# Designing a minibinder for a cyclic nucleotide-binding protein

The target is a cyclic nucleotide-binding protein from Alphaproteobacteria, possibly a single domain of it. The site is mostly helical, with an adjoining loop, and faces a 90-residue minibinder.

Target sequence: MSLEPAVALLQRLDLFAGLDPVRLEVVAFTCERREFAAGAVLFATGEDADSAYLLLEGEGVMLVHDEVEGPKALRLDTGDLVGETALFEPGLRRTTVRAVTPLYTLRIGRDMFQRLLGEFPEMAASVAGRLSDRLEAMGAELEALKARLAGTRRERHGKEQGGDE

Starting binder: MLEELEAALERMRGFLETVAFVGRDERGFDYYLARMSLELMDAYDSGEATPDTVEELIDEYLDDPAERAYARGFLNALAAVIEGYLEMRR

Structure prediction before any mutation:
Amino acid sequence: MSLEPAVALLQRLDLFAGLDPVRLEVVAFTCERREFAAGAVLFATGEDADSAYLLLEGEGVMLVHDEVEGPKALRLDTGDLVGETALFEPGLRRTTVRAVTPLYTLRIGRDMFQRLLGEFPEMAASVAGRLSDRLEAMGAELEALKARLAGTRRERHGKEQGGDE
Amino acid sequence: MLEELEAALERMRGFLETVAFVGRDERGFDYYLARMSLELMDAYDSGEATPDTVEELIDEYLDDPAERAYARGFLNALAAVIEGYLEMRR
Repeated sequence: MSLEPAVALLQRLDLFAGLDPVRLEVVAFTCERREFAAGAVLFATGEDADSAYLLLEGEGVMLVHDEVEGPKALRLDTGDLVGETALFEPGLRRTTVRAVTPLYTLRIGRDMFQRLLGEFPEMAASVAGRLSDRLEAMGAELEALKARLAGTRRERHGKEQGGDE
Repeated sequence: MLEELEAALERMRGFLETVAFVGRDERGFDYYLARMSLELMDAYDSGEATPDTVEELIDEYLDDPAERAYARGFLNALAAVIEGYLEMRR
């Protein structure tokens, strides 16, 4: 794949909004190309997450579990970025992504992304608000975990059989 | 619960490292909050954490009253989660 289609698609992503076309060419050149046959799995729920994928050509599907409606599938098209959370933090995949047609992608690894943030200050500025938002969300998560731990301590003192009902 | 806490703390550490890395040149509030959080986690890992550790970190890195108040809430919540994890593990 030539760099021009990848650059055009990268330019549309908020993550890269601060980069001029020359910098976007560097990103496109530096990131790994990954191709998937129709039906192939890009990644599955429960696997270690270390990268995101930008769909350069083809179609895919993301399989998610909605708490209210249960399992559902979301269509993925050229220009969609999947697995973005992996760029900011380690963890496990929470969804499964599968190619519907032959799928050509640009794989953006977390280590590569962090290197780009270090090399291109304008990129770091571009993502600063997103990092701040996620840090705020972490604070809320910590408060929720703290509350659950306090509740668990009271339940351990008062009973032993959880969840019968 | 134990496995959930362990996974959450590992994920949070990785994210905090990213925040500190991204902000290392400009060193705004998010950088210092991440830095203090990582130092707090390290203090628990080494057994050096005390009831005074959070306030000592805040005194070292922050002057602004609003930032200090926010960081205190954040770091105390982190400490409580880590302590709960350690208590459940042992």

No experiments lie behind this account: both structures and binding effects are computed predictions. Every substitution is in the binder, and each variant is built from and compared with the running best.

## Tryptophan in place of Met12, leucine in place of Met88

Q: Met12, in binder helix 1, contacts target Met138, Glu141 and Leu142, while binder Met88 grazes target Leu149. What do these replacements do?

A: Predicted binding is about the same, so neither is kept. Trp12 adds target Leu145 and a hydrogen bond to Glu141, and Leu88 still grazes Leu149. Binder Phe15 loses target Phe88 and Leu131, perhaps offsetting the gains.

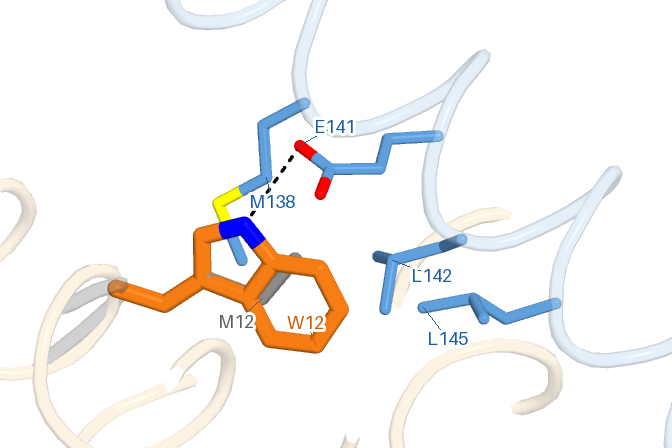
Tryptophan in place of Met12 near target Met138, Glu141, Leu142 and Leu145, with the old side chain gray, the new orange and target residues blue. Throughout, dashed lines are the polar contacts of just the one model drawn; a bond that most other predictions lack is treated as absent in the text.

## Serine in place of Ala77, glutamine in place of Met88

Q: Ala77, in binder helix 4, rests on target Leu142, and Met88 skims target Leu149. How do polar replacements fare?

A: The prediction hardly moves, and both are dropped. Ser77 retains Leu142 and hydrogen-bonds to target Glu143, while Gln88 stays peripheral. The new bond may merely replace one to water.

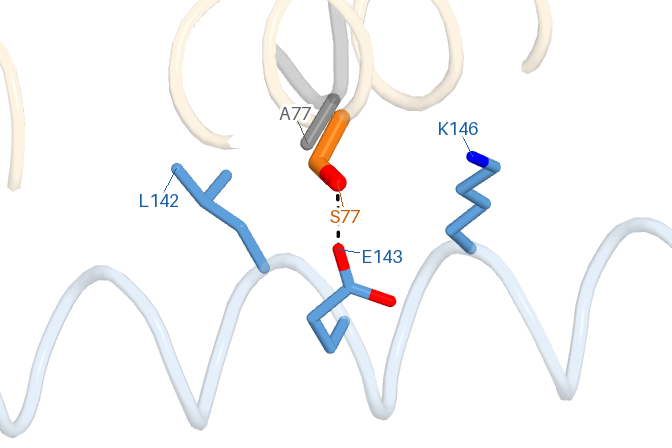
Serine in place of Ala77, with target Leu142, Glu143 and Lys146.

## Isoleucine in place of Leu16, alanine in place of Leu78

Q: These binder leucines touch target Met138 and Leu142, respectively. What follows from reshaping one and shortening the other?

A: The variant is predicted to bind about as well and is not adopted. Ile16 only brushes target Leu135, and Ala78 scarcely reaches Leu142, suggesting that neither original contact is essential.

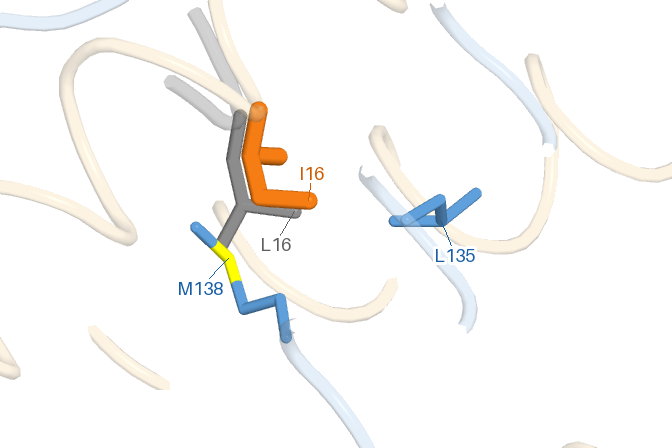
Isoleucine in place of Leu16, with target Leu135 and Met138.

## Valine in place of Arg11

Q: Binder Arg11 lies against target Glu89 and forms a salt bridge with Glu141. What happens without its charge?

A: This variant is predicted to bind better and becomes the running best. Val11 keeps the Glu89 contact without the bridge. A compact, neutral side chain may suit a patch that also holds positive target residues such as Arg134.

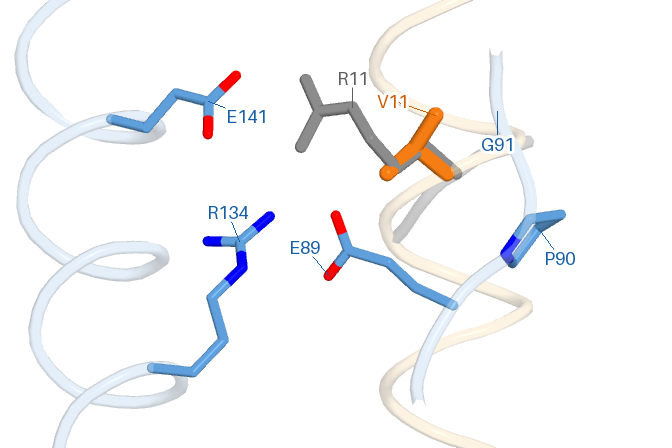
Valine in place of Arg11, with target Glu89, Arg134 and Glu141.

## Alanine in place of Val22

Q: Val22, in binder helix 1, sits against target Ala124 and Leu131. Does a smaller residue matter?

A: Predicted binding improves, and Ala22 joins Val11 in the running best. It touches both target residues only lightly. Alanine favors helices more than valine does and may also relieve crowding.

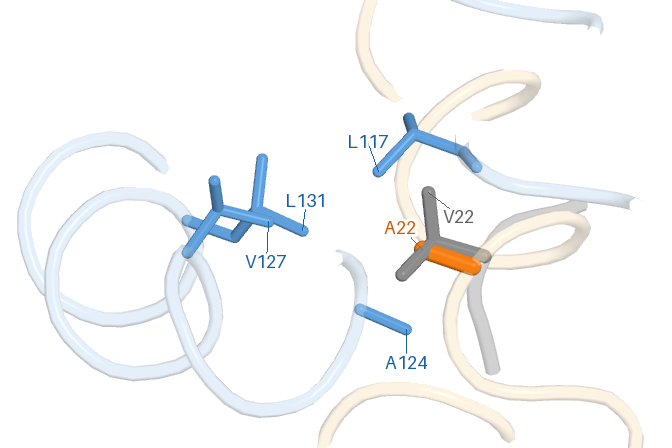
Alanine in place of Val22, with target Ala124 and Leu131.

## Arginine in place of Phe21

Q: Binder Phe21 lies over target Gly118. How does a charged chain compare with the ring?

A: The variant is predicted to bind far worse and is discarded. The binder adopts a different pose, where Arg21 has no lasting target contact. Losing the ring may unsettle this placement, though the contacts do not establish why.

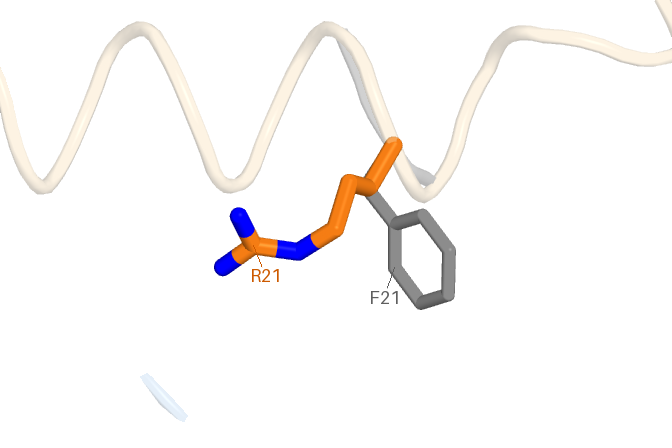
Arginine in place of Phe21, with the old binder laid onto the new pose and no target residue close enough to draw.

## Arginine in place of Val11

Q: Binder Val11 touches target Glu89. What does arginine do here now that Ala22 is present?

A: Predicted binding is far worse, so valine stays. Arg11 forms salt bridges with target Glu89 and Glu141 but approaches target Arg94. Repulsion and the cost of confining a flexible, charged chain may outweigh the bridges.

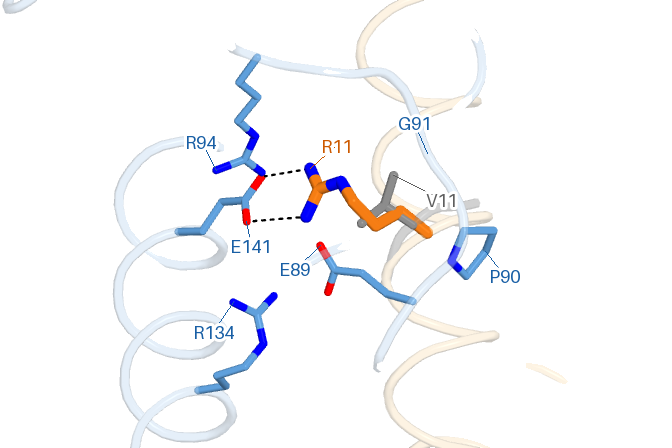
Arginine in place of Val11, with target Glu89, Arg94 and Glu141.

## Glycine in place of Leu5

Q: Binder Leu5 meets target Leu145 and Leu149. What if its side chain goes?

A: The variant is predicted to bind worse and is rejected. Gly5 has no steady target contact, although binder Tyr85 now reaches Leu149. Lost hydrophobic packing and a more flexible helix are plausible causes.

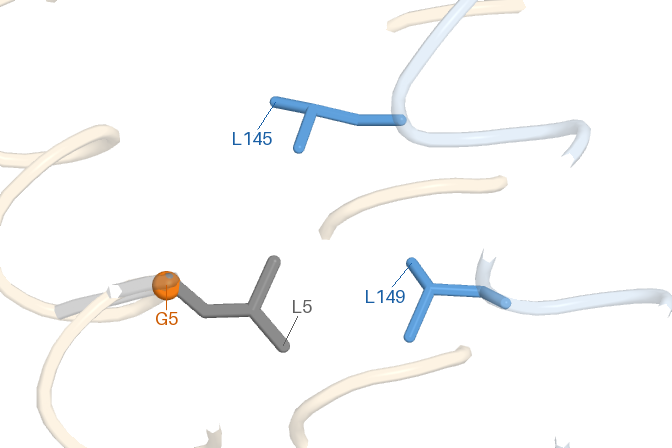
Glycine in place of Leu5, with target Leu145 and Leu149.

## Arginine in place of Val11, tryptophan in place of Phe21

Q: Binder Val11 contacts target Glu89, and Phe21 covers target Gly118. How do two larger residues fare together?

A: The pair is predicted to bind far worse, and neither stays. Arg11 bridges to target Glu141 but presses against Arg94, while Trp21 meets target Gln114 and Leu117. Binder Phe15 loses target Phe88 and Glu89, and binder Thr18 loses its hydrogen bond to Gln114. Arg11 alone causes a large predicted drop, so tryptophan's share is unclear.

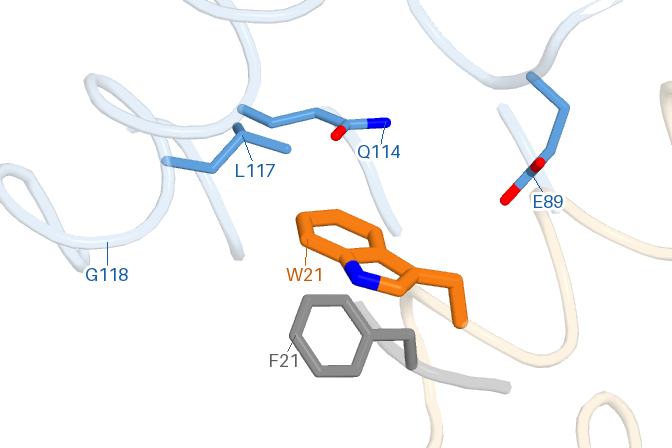
Tryptophan in place of Phe21, with target Glu89, Gln114, Leu117 and Gly118.

## Alanine in place of Ser46

Q: Ser46, in binder helix 2, has no steady target contact. Does its hydroxyl matter?

A: Predicted binding is essentially unchanged, and serine remains. Ala46 also stays clear of the target, which probably explains the tie.

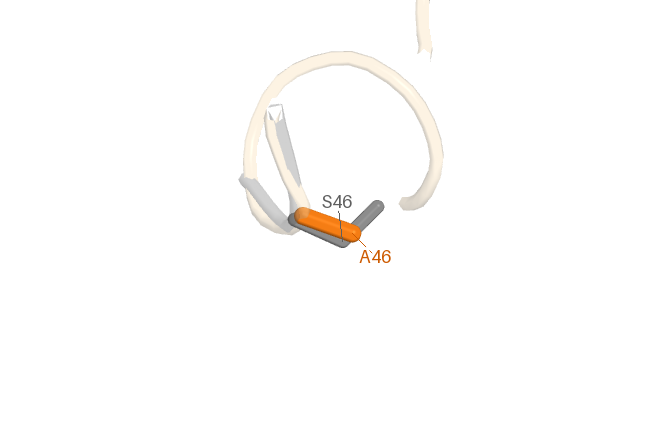
Alanine in place of Ser46, with no target residue close enough to draw.

## Alanine in place of Arg89

Q: Binder Arg89, at the end of helix 4, makes no lasting target contact. What does removing its charge do?

A: It makes little predicted difference and is not retained. Ala89 is likewise off the interface, so this charge seems dispensable.

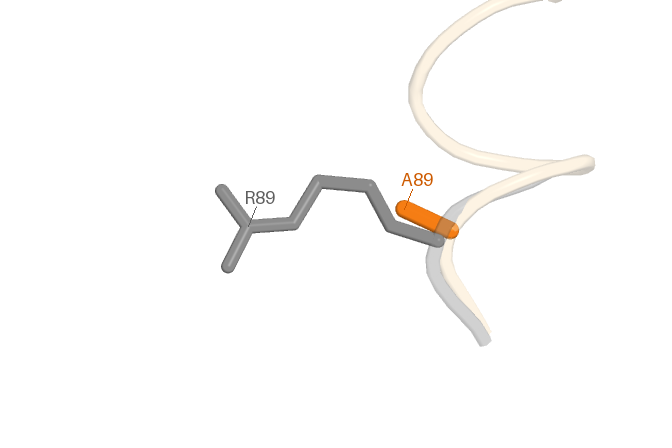
Alanine in place of Arg89, with no target residue close enough to draw.

## Histidine in place of Tyr32

Q: Tyr32, in binder helix 2, does not consistently touch the target. How does another ring fare?

A: The prediction stays level, and tyrosine is kept. His32 gains no target partner, presumably leaving the interface undisturbed.

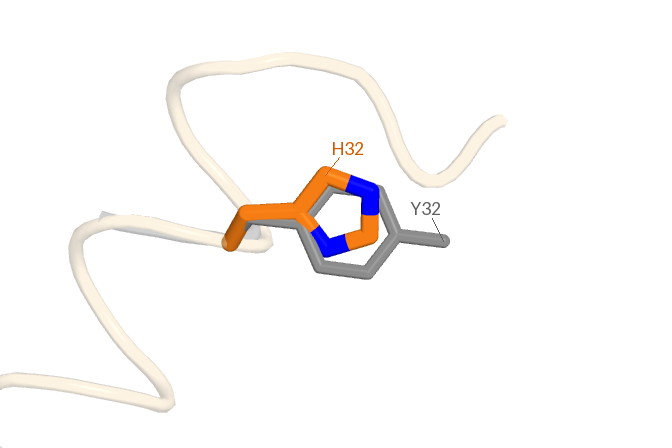
Histidine in place of Tyr32, with no target residue close enough to draw.

## Proline in place of Ala22

Q: Binder Ala22 lightly touches target Ala124 and Leu131. What does proline do there?

A: The variant is predicted to bind far worse and is set aside. No reliable placement emerges. Proline lacks the backbone hydrogen needed for helical bonding, so it may distort helix 1.

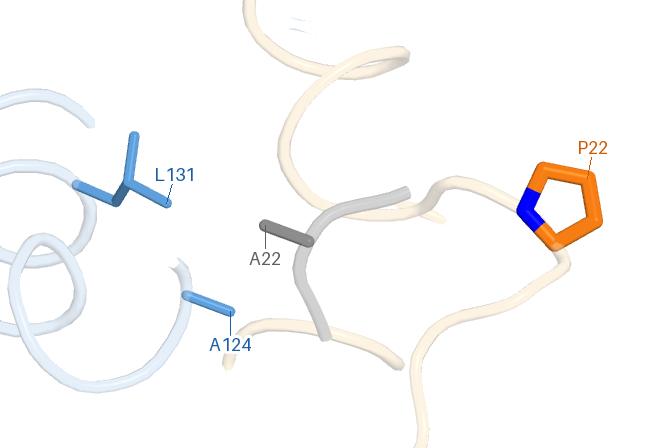
Proline in place of Ala22, laid onto the earlier design's pose, with target Ala124 and Leu131.

## Methionine in place of Ala80

Q: Ala80, in binder helix 4, contacts target Lys146. Does a longer side chain change anything?

A: Predicted binding is comparable, so alanine remains. Met80 touches the same lysine and finds no new partner, suggesting spare room with little to gain.

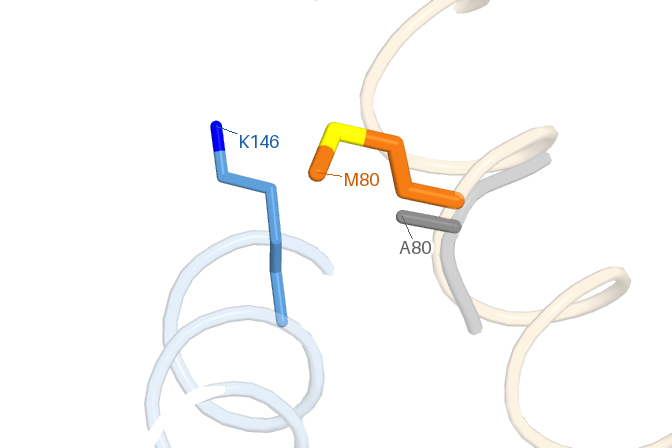
Methionine in place of Ala80, with target Lys146.

## Isoleucine in place of Phe15, phenylalanine in place of Leu78

Q: Binder Phe15 contacts target Phe88, Glu89, Leu131, Arg134, Leu135 and Met138, while binder Leu78 touches target Leu142. What follows from removing one ring and adding another?

A: Predicted binding becomes far worse, and both are rejected. Ile15 loses Phe88, Leu131 and Leu135, binder Thr18 stops packing against Phe88, and Phe78 still meets Leu142. An underfilled hydrophobic pocket is a likely cause, but neither substitution is tested alone.

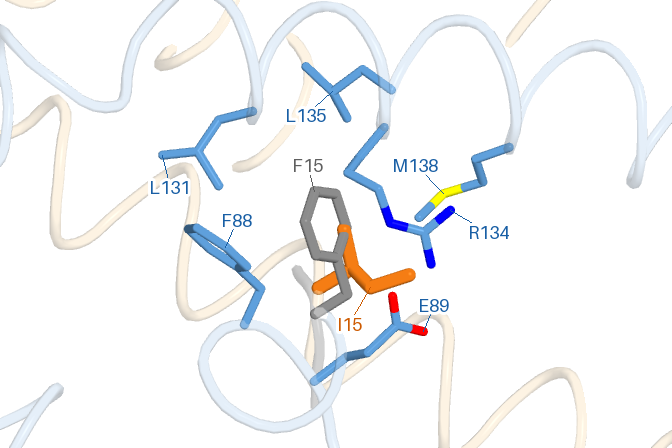
Isoleucine in place of Phe15, with target Phe88, Leu131, Leu135 and Met138.

## Arginine in place of Phe21, arginine in place of Glu60

Q: Binder Phe21 rests on target Gly118, while Glu60, in binder helix 3, has no steady target contact. How do the two arginines fare together?

A: The pair is predicted to bind better and enters the running best. Arg21 hydrogen-bonds to target Gln114 and lies against it and Gly118, while Arg60 stays off the interface. Since Arg21 alone fares far worse, Arg60 appears to help indirectly, in a way the contacts do not explain.

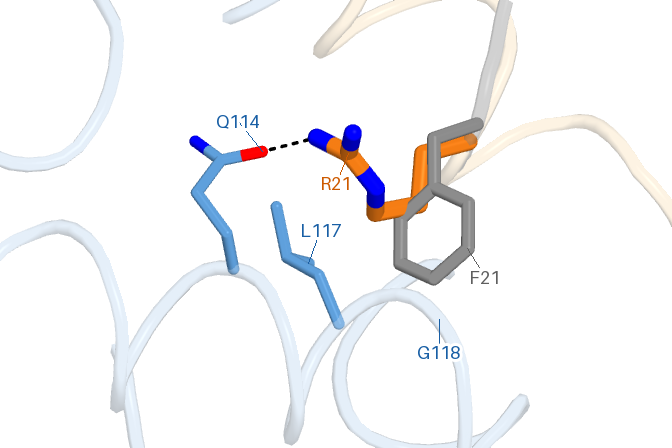
Arginine in place of Phe21, with target Gln114, Leu117 and Gly118.

## Histidine in place of Ala77

Q: Binder Ala77 sits against target Leu142. What happens with a ring here?

A: The variant is predicted to bind far worse, so alanine stays. The binder cannot be placed with confidence. Given that serine is tolerated, histidine is probably too bulky for the gap.

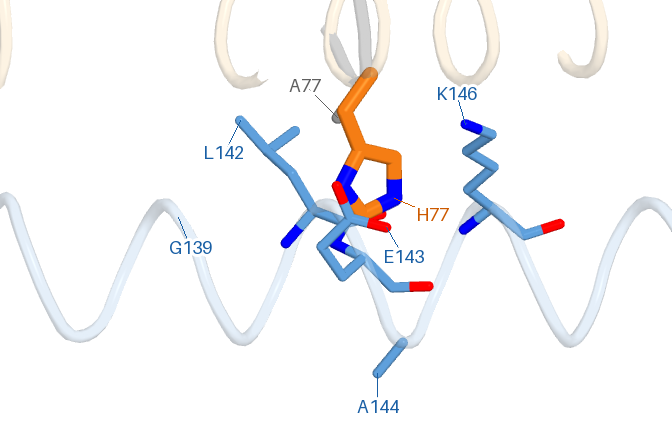
Histidine in place of Ala77, laid onto the earlier design's pose, with target Gly139, Leu142 and Glu143.

## Phenylalanine in place of Arg21

Q: Binder Arg21 hydrogen-bonds to target Gln114 and touches Gly118. How does the original ring compare with Arg60 present?

A: It is predicted to bind worse, and arginine is retained. Phe21 contacts target Gln114, Leu117 and Gly118 but cannot supply the hydrogen bond. That bond may give arginine its advantage, which appears only alongside Arg60.

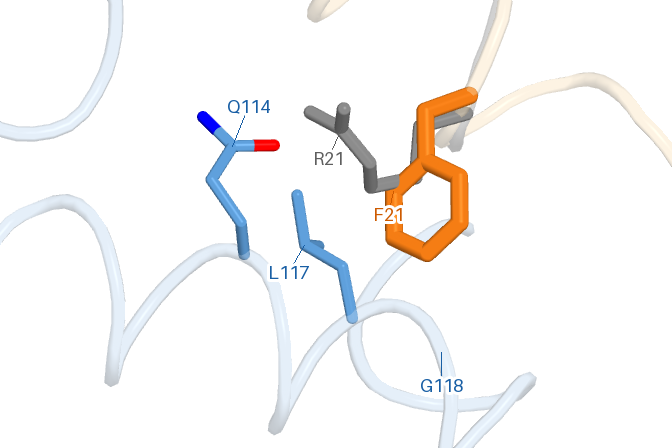
Phenylalanine in place of Arg21, with target Gln114, Leu117 and Gly118.

## What this target wants from a binder

The overall best carries valine in place of Arg11, arginine in place of Phe21, alanine in place of Val22 and arginine in place of Glu60. It is predicted to bind far better than the start, with a confidently modelled interface.

Final binder: MLEELEAALEVMRGFLETVARAGRDERGFDYYLARMSLELMDAYDSGEATPDTVEELIDRYLDDPAERAYARGFLNALAAVIEGYLEMRR

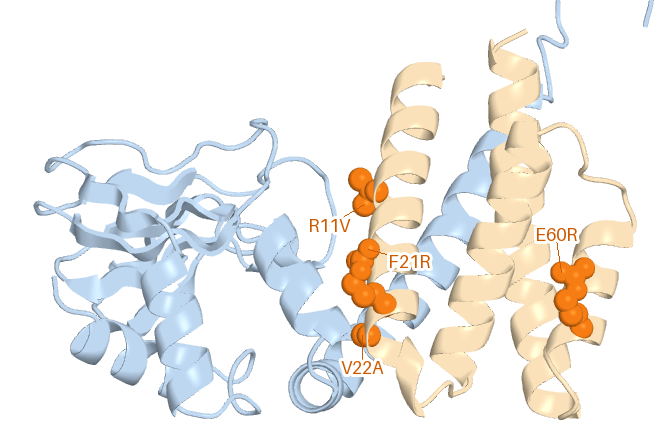
The final complex, with the target pale blue, the binder pale orange and side chains that differ from the start as orange spheres.

The predictions favor hydrophobic coverage of the target's helical face. Binder Phe15 sits among target Phe88, Leu131, Leu135 and Met138, and binder Leu5 covers target Leu145 and Leu149. Binder Met12, Phe74 and Val81 surround target Leu142, though the latter two are untested.

Also untested are the modelled polar links from binder Thr18 to target Phe88 and Gln114, binder Asp30 to target Ser132, and binder Glu4 and Glu87 to target Arg148 and Arg153, respectively.

Elsewhere on the binder, the predictions favor compact, neutral valine at 11, alanine at 22, a small residue at 77, and arginine at 21 only when paired with Arg60. They disfavor arginine at 11 despite its salt bridges, glycine at 5, proline at 22, histidine at 77, and isoleucine at 15 combined with phenylalanine at 78.